Biochemist: Which surface of the target does this binder cover?

Structural biologist: It covers one face of a helix, the loop after it and the neighbouring strands of a BON domain-containing protein from the Terrabacteria group. The 88-residue minibinder lays two helices across this patch, which has a hydrophobic centre and a polar rim. All structures and outcomes here are computed predictions, not experimental measurements.

Biochemist: The target sequence is: MHPVEPPVYQIRLQGHLGRRWADWFGGMAITLEENGDTLLTGPVADQAALHGLLKKVRDLGMPLVSINRVEQEKGDK

The starting binder is: MSRRDKKILKALDNLLNIMYGVFLSAKSKEEQLSELDTTLAFANSMARGYGVRPVKVDIKLYVKGDAEKDFKAFHEEVMKKFKEVINN

Predicted starting complex, target first:
Amino acid sequence: MHPVEPPVYQIRLQGHLGRRWADWFGGMAITLEENGDTLLTGPVADQAALHGLLKKVRDLGMPLVSINRVEQEKGDK
Amino acid sequence: MSRRDKKILKALDNLLNIMYGVFLSAKSKEEQLSELDTTLAFANSMARGYGVRPVKVDIKLYVKGDAEKDFKAFHEEVMKKFKEVINN
């Protein structure tokens, strides 16, 4: 039986995330972009996990540049 | 409408679509207000990054007891106001 894949989210923040915060976003890939943004990418299992993630983002105080849900659809049509 | 304007409006729409689920998960009117406040703060933060002026929305108008209708109306009002400030 193949497990259900959780949705992937991309969250872009203005500024580079300090290293001390990296563990706070465990489970997310953290990319410090050349333009000065931080990209957080990773699976988010459910609405409760999403709420917790967004609360962390707001608590950081870094301006939100964008947030997207990346489709992981396996439909070929 | 410019390519930049299309980008910010799409980013705002994506934010609002994602926050819809969070809003529907709220367990009280107090939590609903908190989620609308958070959504507006994120939207204005995004707008600032594109050089777009912030908007004001009276979030109390969007906790009327039907969460789906409430958030749809909030979504429409937020998008309307940002379109207005982009055109000014």

The first step changes binder Ile8 to Phe and Glu35 to Val. What happens?

Structural biologist: Ile8 has no lasting target contact, while Glu35 hydrogen-bonds to target His51. Predicted affinity is much higher, so both changes carry forward. Val35 rests against His51, and Phe8 stays out of the interface. Binder Leu15 gains contact with target Leu64, and binder Val22 and Tyr50 gain hydrogen bonds, though Thr38 and Met46 give up some contacts. A nonpolar neighbour may suit the histidine ring, but neither change can be credited alone.

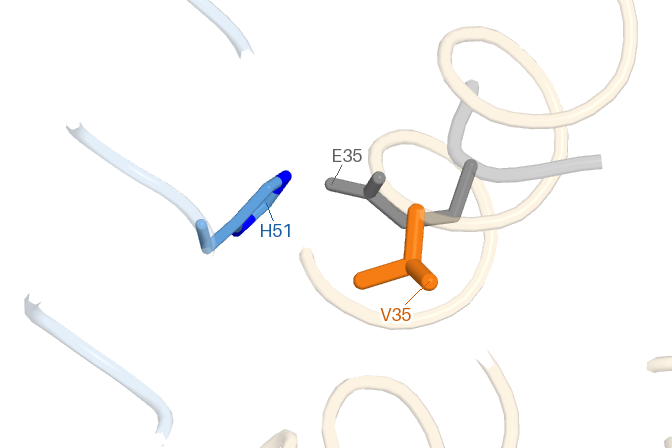
Binder Glu35 to Val beside target His51, with the old side chain gray, the new one orange and target residues blue. Each close-up shows one of several predicted models, with close polar atoms joined by dashes; only those that persist from model to model count as bonds in the text.

Biochemist: Building on that, what about binder Ile18 to Leu?

Structural biologist: Ile18, in the first helix, sits against target Tyr9, Ile67 and Asn68. The variant ranks lower than the best design so far. Leucine keeps Tyr9 and Ile67 but trades Asn68 for target Leu50. The two side chains are the same size, so the branching pattern probably matters against these strands.

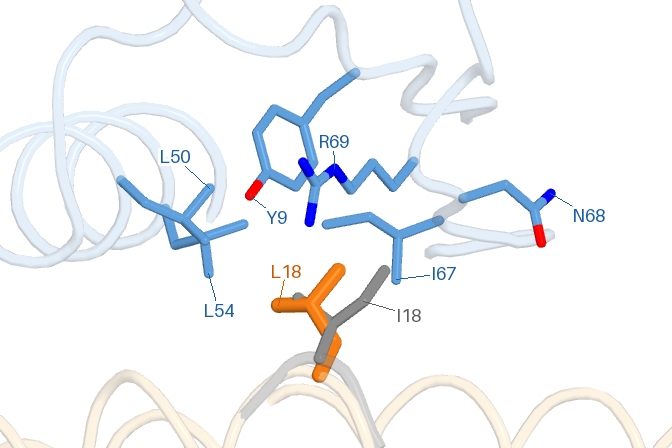
Binder Ile18 to Leu among target Tyr9, Leu50, Ile67 and Asn68.

Biochemist: And binder Ser25 to Leu with Asp37 to Gln?

Structural biologist: Ser25 touches target Gln47, and Asp37, in the second helix, forms a salt bridge with target Arg58. The pair is predicted to be very harmful. Leu25 still touches Gln47, but the backbone of binder Val22 loses its hydrogen bond to that residue, and neutral Gln37 abandons Arg58. Either polar loss could contribute.

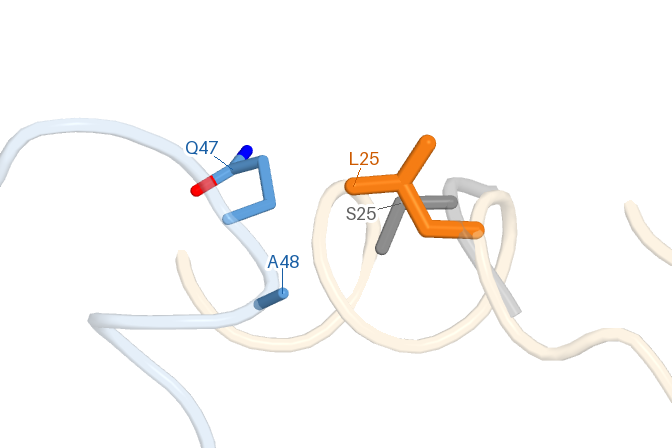
Binder Ser25 to Leu near target Gln47 and Ala48.

Biochemist: How do binder Asp37 to Ala and Thr38 to Ser fare?

Structural biologist: Both original residues engage target Arg58, Asp37 by its salt bridge and Thr38 by a hydrogen bond. The predicted effect is negative. Ala37 finds no regular partner, Ser38 turns to target His51, and binder Leu15 loses target Leu64. Releasing the arginine is a plausible cause, though the two changes cannot be separated.

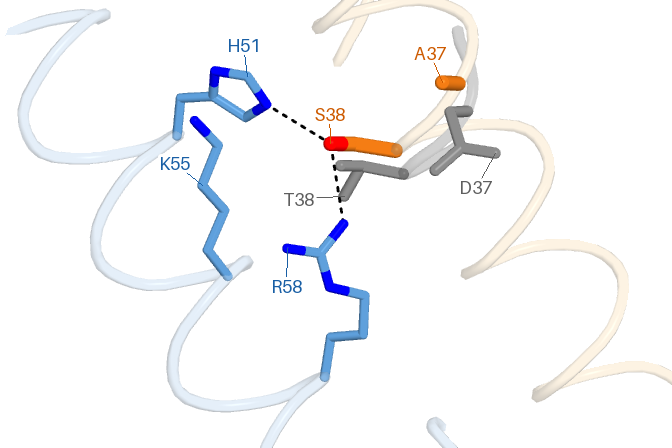
Binder Thr38 to Ser and Asp37 to Ala with target His51, Lys55 and Arg58.

Biochemist: What comes of binder Leu15 to Phe and Tyr50 to Ile?

Structural biologist: Leu15 lies against target Leu64 and Ile67, while Tyr50 touches target Val65 and hydrogen-bonds to its backbone. This step is predicted to be harmless, but without a gain it is not kept. Phe15 covers the same hydrophobic pair, Ile50 only grazes target Gln14, and binder Thr38 shifts its hydrogen bond from target Arg58 to His51. Position 15 seems to have room for a ring.

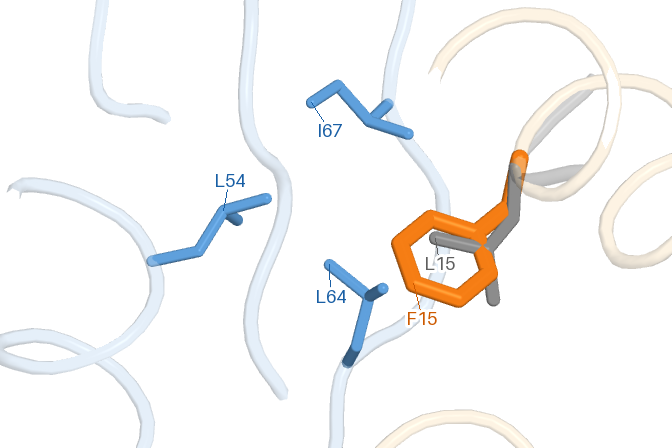
Binder Leu15 to Phe beside target Leu54, Leu64 and Ile67.

Biochemist: Suppose binder Ile18 to Leu comes with Ser34 to Tyr?

Structural biologist: Ile18 has its three strand contacts, and Ser34 just brushes target His51 and Lys55. Predicted affinity is much lower. Leu18 again swaps target Asn68 for Leu50, while Tyr34 leans on His51 and Lys55. The drop is larger than with Leu18 alone, suggesting that the bulky tyrosine adds a cost despite its extra contact.

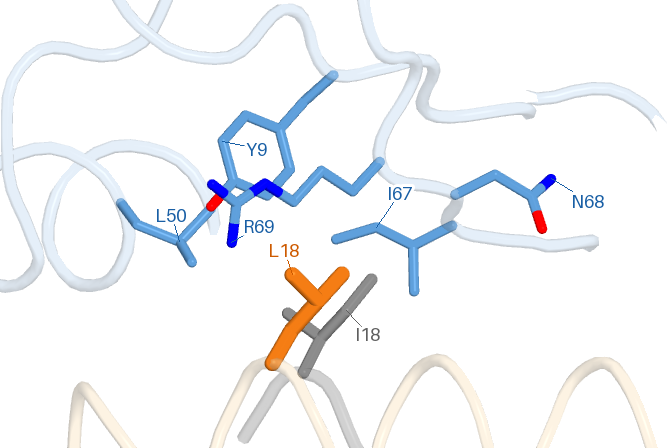
Binder Ile18 to Leu with target Tyr9, Leu50, Ile67, Asn68 and Arg69.

Biochemist: What about binder Val22 to Leu and Glu31 to Gln?

Structural biologist: Val22 nestles against target Leu50 and His51, with its backbone bonded to target Gln47, while Glu31 hardly reaches His51. The rank is about the same, and neither change is kept. Leu22 touches all three target residues, and the backbone bond passes to binder Gly21. Binder Met19, Ser25 and Val35 each lose a contact, so gains and losses may cancel.

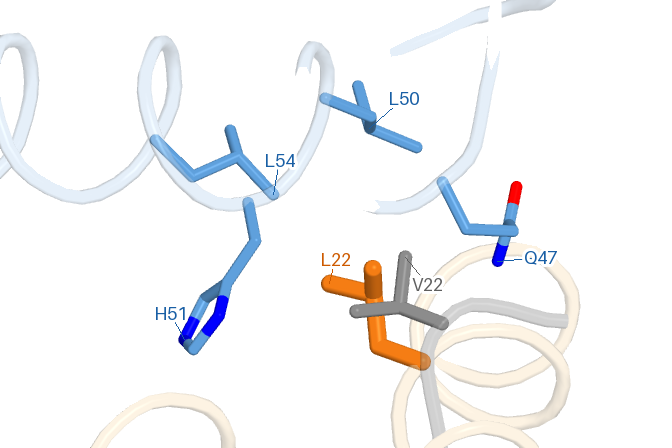
Binder Val22 to Leu among target Gln47, Leu50, His51 and Leu54.

Biochemist: And binder Asn14 to Ser with Tyr50 to Val?

Structural biologist: Asn14 hydrogen-bonds to target Asn68, and Tyr50 to the backbone of target Val65. Together the changes are predicted to be harmful. Ser14 keeps the Asn68 bond and adds one to the backbone of target Ile67, but Val50 has no stable contact, and binder Leu15 loses target Leu64. The two shorter side chains may support the strand less well, though it is unclear which is responsible.

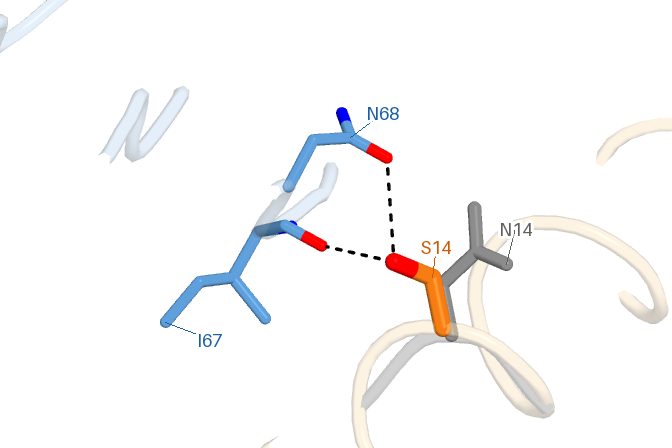
Binder Asn14 to Ser beside target Ile67 and Asn68.

Biochemist: What does binder Tyr62 to Phe do?

Structural biologist: Tyr62 sits in a loop with no persistent target contact. The predicted effect is neutral, and tyrosine stays. Phenylalanine also lies clear of the target, so the missing hydroxyl presumably matters little to the interface.

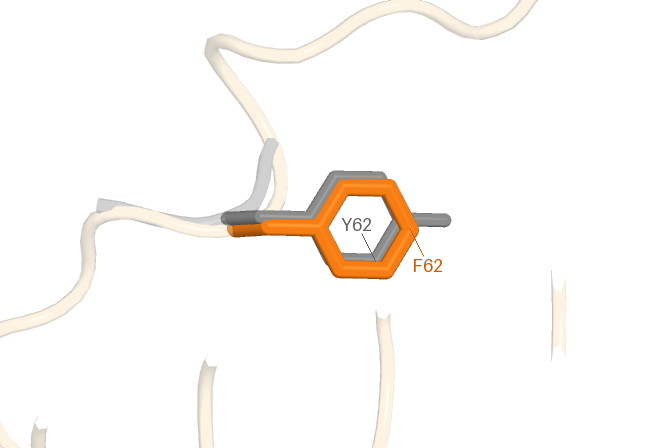
Binder Tyr62 to Phe, with no target residue close enough to draw.

Biochemist: How about binder Ile18 to Val and Ala41 to Leu?

Structural biologist: Ile18 meets target Tyr9, Ile67 and Asn68, and Ala41 touches target Arg58. Predicted affinity is about unchanged, so the pair is set aside. Val18 keeps Tyr9 and Ile67, and Leu41 lies along Arg58. Valine branches at the beta carbon like isoleucine, which may be why it seems better tolerated than leucine. Binder Leu15 and Val35 lose contacts and Asp37 loses its salt bridge, so that bridge appears dispensable in this setting.

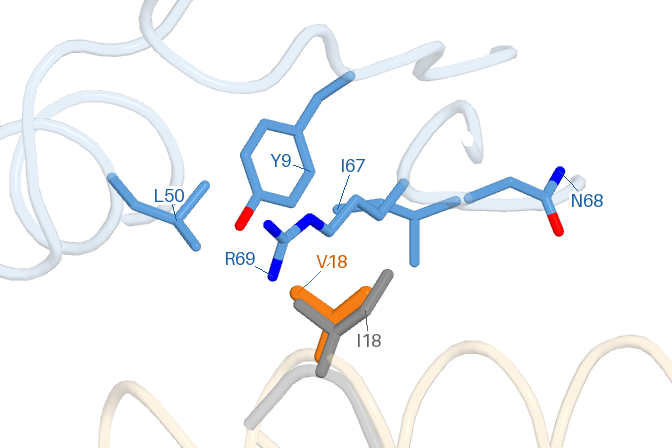
Binder Ile18 to Val near target Tyr9, Leu50, Ile67 and Asn68.

Biochemist: And binder Glu31 to His?

Structural biologist: Glu31, in the second helix, only skims target His51. The change is predicted to be harmless but no improvement, and is not kept. His31 makes no consistent contact, which suggests that this position is too peripheral for its charge to matter much.

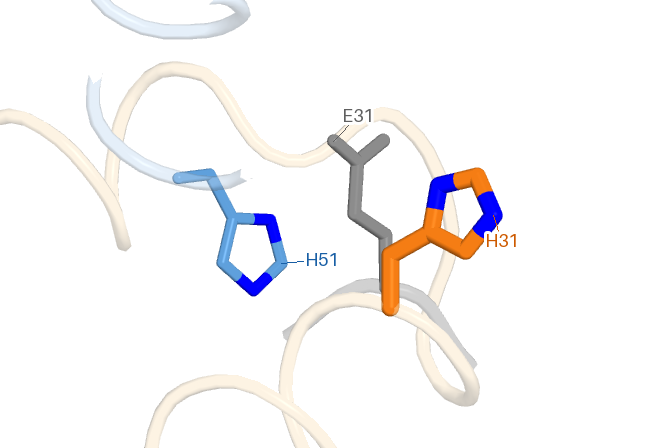
Binder Glu31 to His near target His51.

Biochemist: What follows from binder Val22 to Ser and Asp37 to Gln?

Structural biologist: Val22 covers target Leu50 and His51, and Asp37 pairs with target Arg58. This variant ranks far lower. Ser22 hydrogen-bonds to target Gln47 but gives up valine's nonpolar contacts. The salt bridge goes too, as does the contact of binder Leu15 with target Leu64. Uncovering hydrophobic surface is probably costly, but both steps containing Gln37 fall steeply, so serine cannot take all the blame.

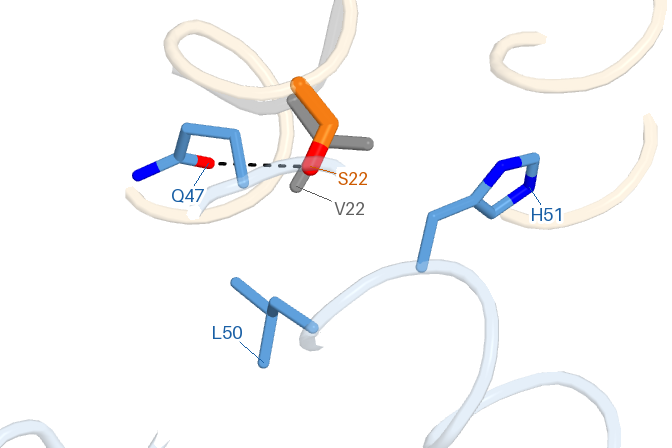
Binder Val22 to Ser with target Gln47, Leu50 and His51.

Biochemist: What about binder Ser45 to Ile?

Structural biologist: In the best design so far, Ser45 lightly touches Pro63 and Leu64 of the target loop. The predicted effect is strongly negative. Ile45 presses on Pro63, while binder Leu15 loses target Leu64 and binder Thr38 loses its bond to target Arg58. A bulky, branched residue here may wedge the binder away from the loop.

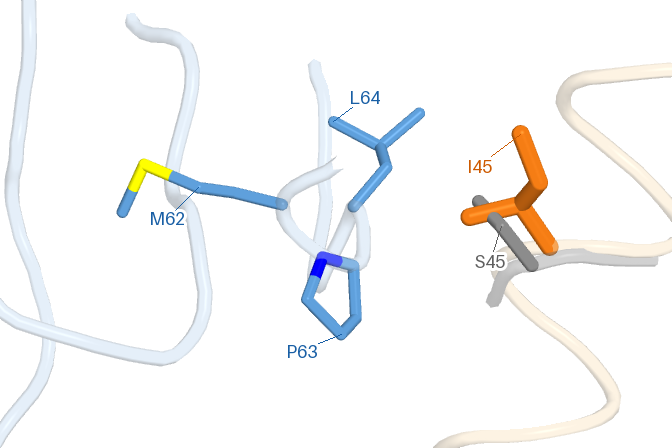
Binder Ser45 to Ile beside target Met62, Pro63 and Leu64.

Biochemist: And binder Ser45 to Gln?

Structural biologist: The serine starts with the same light loop contacts. Predicted affinity is lower, though the drop is smaller than with isoleucine. Gln45 also rests on target Pro63, and binder Leu15 again loses target Leu64. A flexible polar chain may adapt better, yet still seems too large.

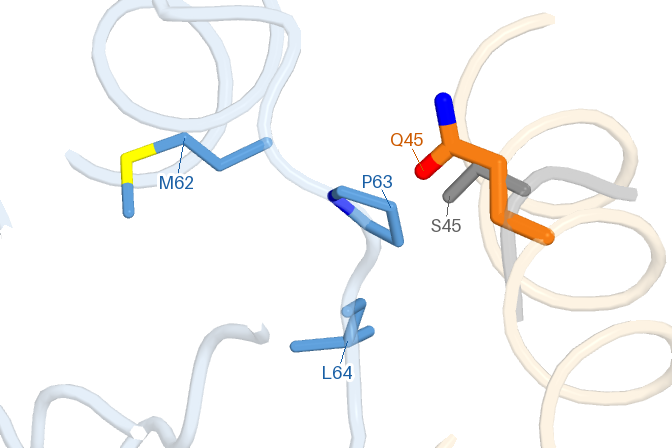
Binder Ser45 to Gln beside target Met62, Pro63 and Leu64.

Biochemist: How does binder Phe42 to Leu fare?

Structural biologist: Phe42, in the second helix, sits among target Leu54, Val57, Arg58 and Leu64. The change is predicted to be helpful and carries forward. Leu42 keeps all those partners, while binder Thr38 now touches target His51 and Leu54 and hydrogen-bonds to the histidine. The smaller side chain probably lets the binder and target helices settle closer together.

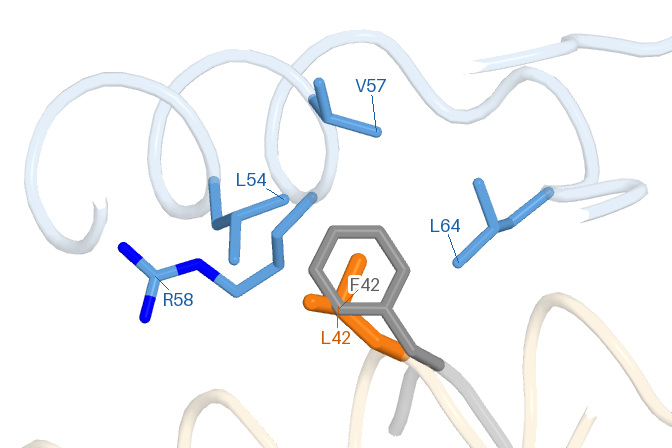
Binder Phe42 to Leu among target Leu54, Val57, Arg58 and Leu64.

Biochemist: What about binder Tyr50 to Met?

Structural biologist: Tyr50 lies against target Val65 and bonds to its backbone. The variant ranks about level with the best design so far, so tyrosine remains. Met50 makes only glancing contact with target Gln14, implying that the tyrosine's hydrogen bond contributes little.

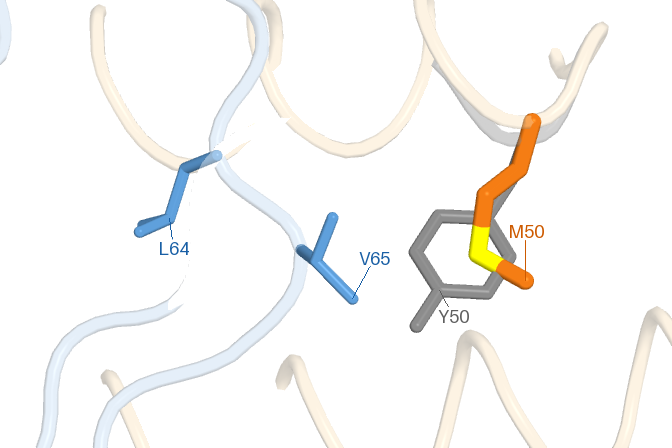
Binder Tyr50 to Met near target Leu64 and Val65.

Biochemist: Which design is best overall?

Structural biologist: It combines binder Ile8 to Phe, Glu35 to Val and Phe42 to Leu. It ranks far higher than the start, and its interface is predicted with confidence. Its sequence is: MSRRDKKFLKALDNLLNIMYGVFLSAKSKEEQLSVLDTTLALANSMARGYGVRPVKVDIKLYVKGDAEKDFKAFHEEVMKKFKEVINN

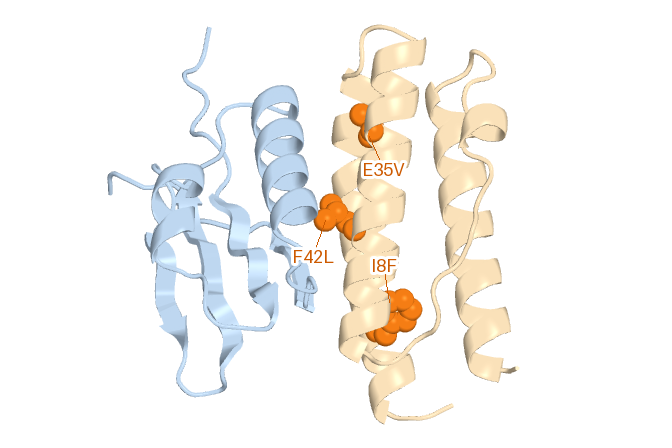
The whole final complex, with the target pale blue, the binder pale orange and side chains that differ from the start as orange spheres.

Biochemist: So what does this target want from a binder?

Structural biologist: The predictions favor a closely fitted hydrophobic centre. That means leucine over phenylalanine at binder position 42, between the target's helix and loop, a beta-branched residue at 18 against target Tyr9 and Ile67, and nonpolar residues at 15 and 22, where somewhat larger ones seem tolerated. Valine at 35 is favored beside target His51, although its evidence is shared with binder Phe8.

At the rim, they favor a small serine at binder position 45, which in the final model bonds to the backbone of target Leu64. They also favor keeping binder Asp37 and Thr38 near target Arg58, and binder Asn14 and Ser25 by target Asn68 and Gln47, though that evidence comes from paired changes. Binder positions 31, 50 and 62 look more permissive.

The predictions argue against bulk at binder position 45 and leucine at 18 and, less certainly, against serine at 22, leucine at 25, tyrosine at 34 or an uncharged residue at 37. On this surface, a side chain that lets its neighbours fit tends to rank above one that merely adds a contact of its own.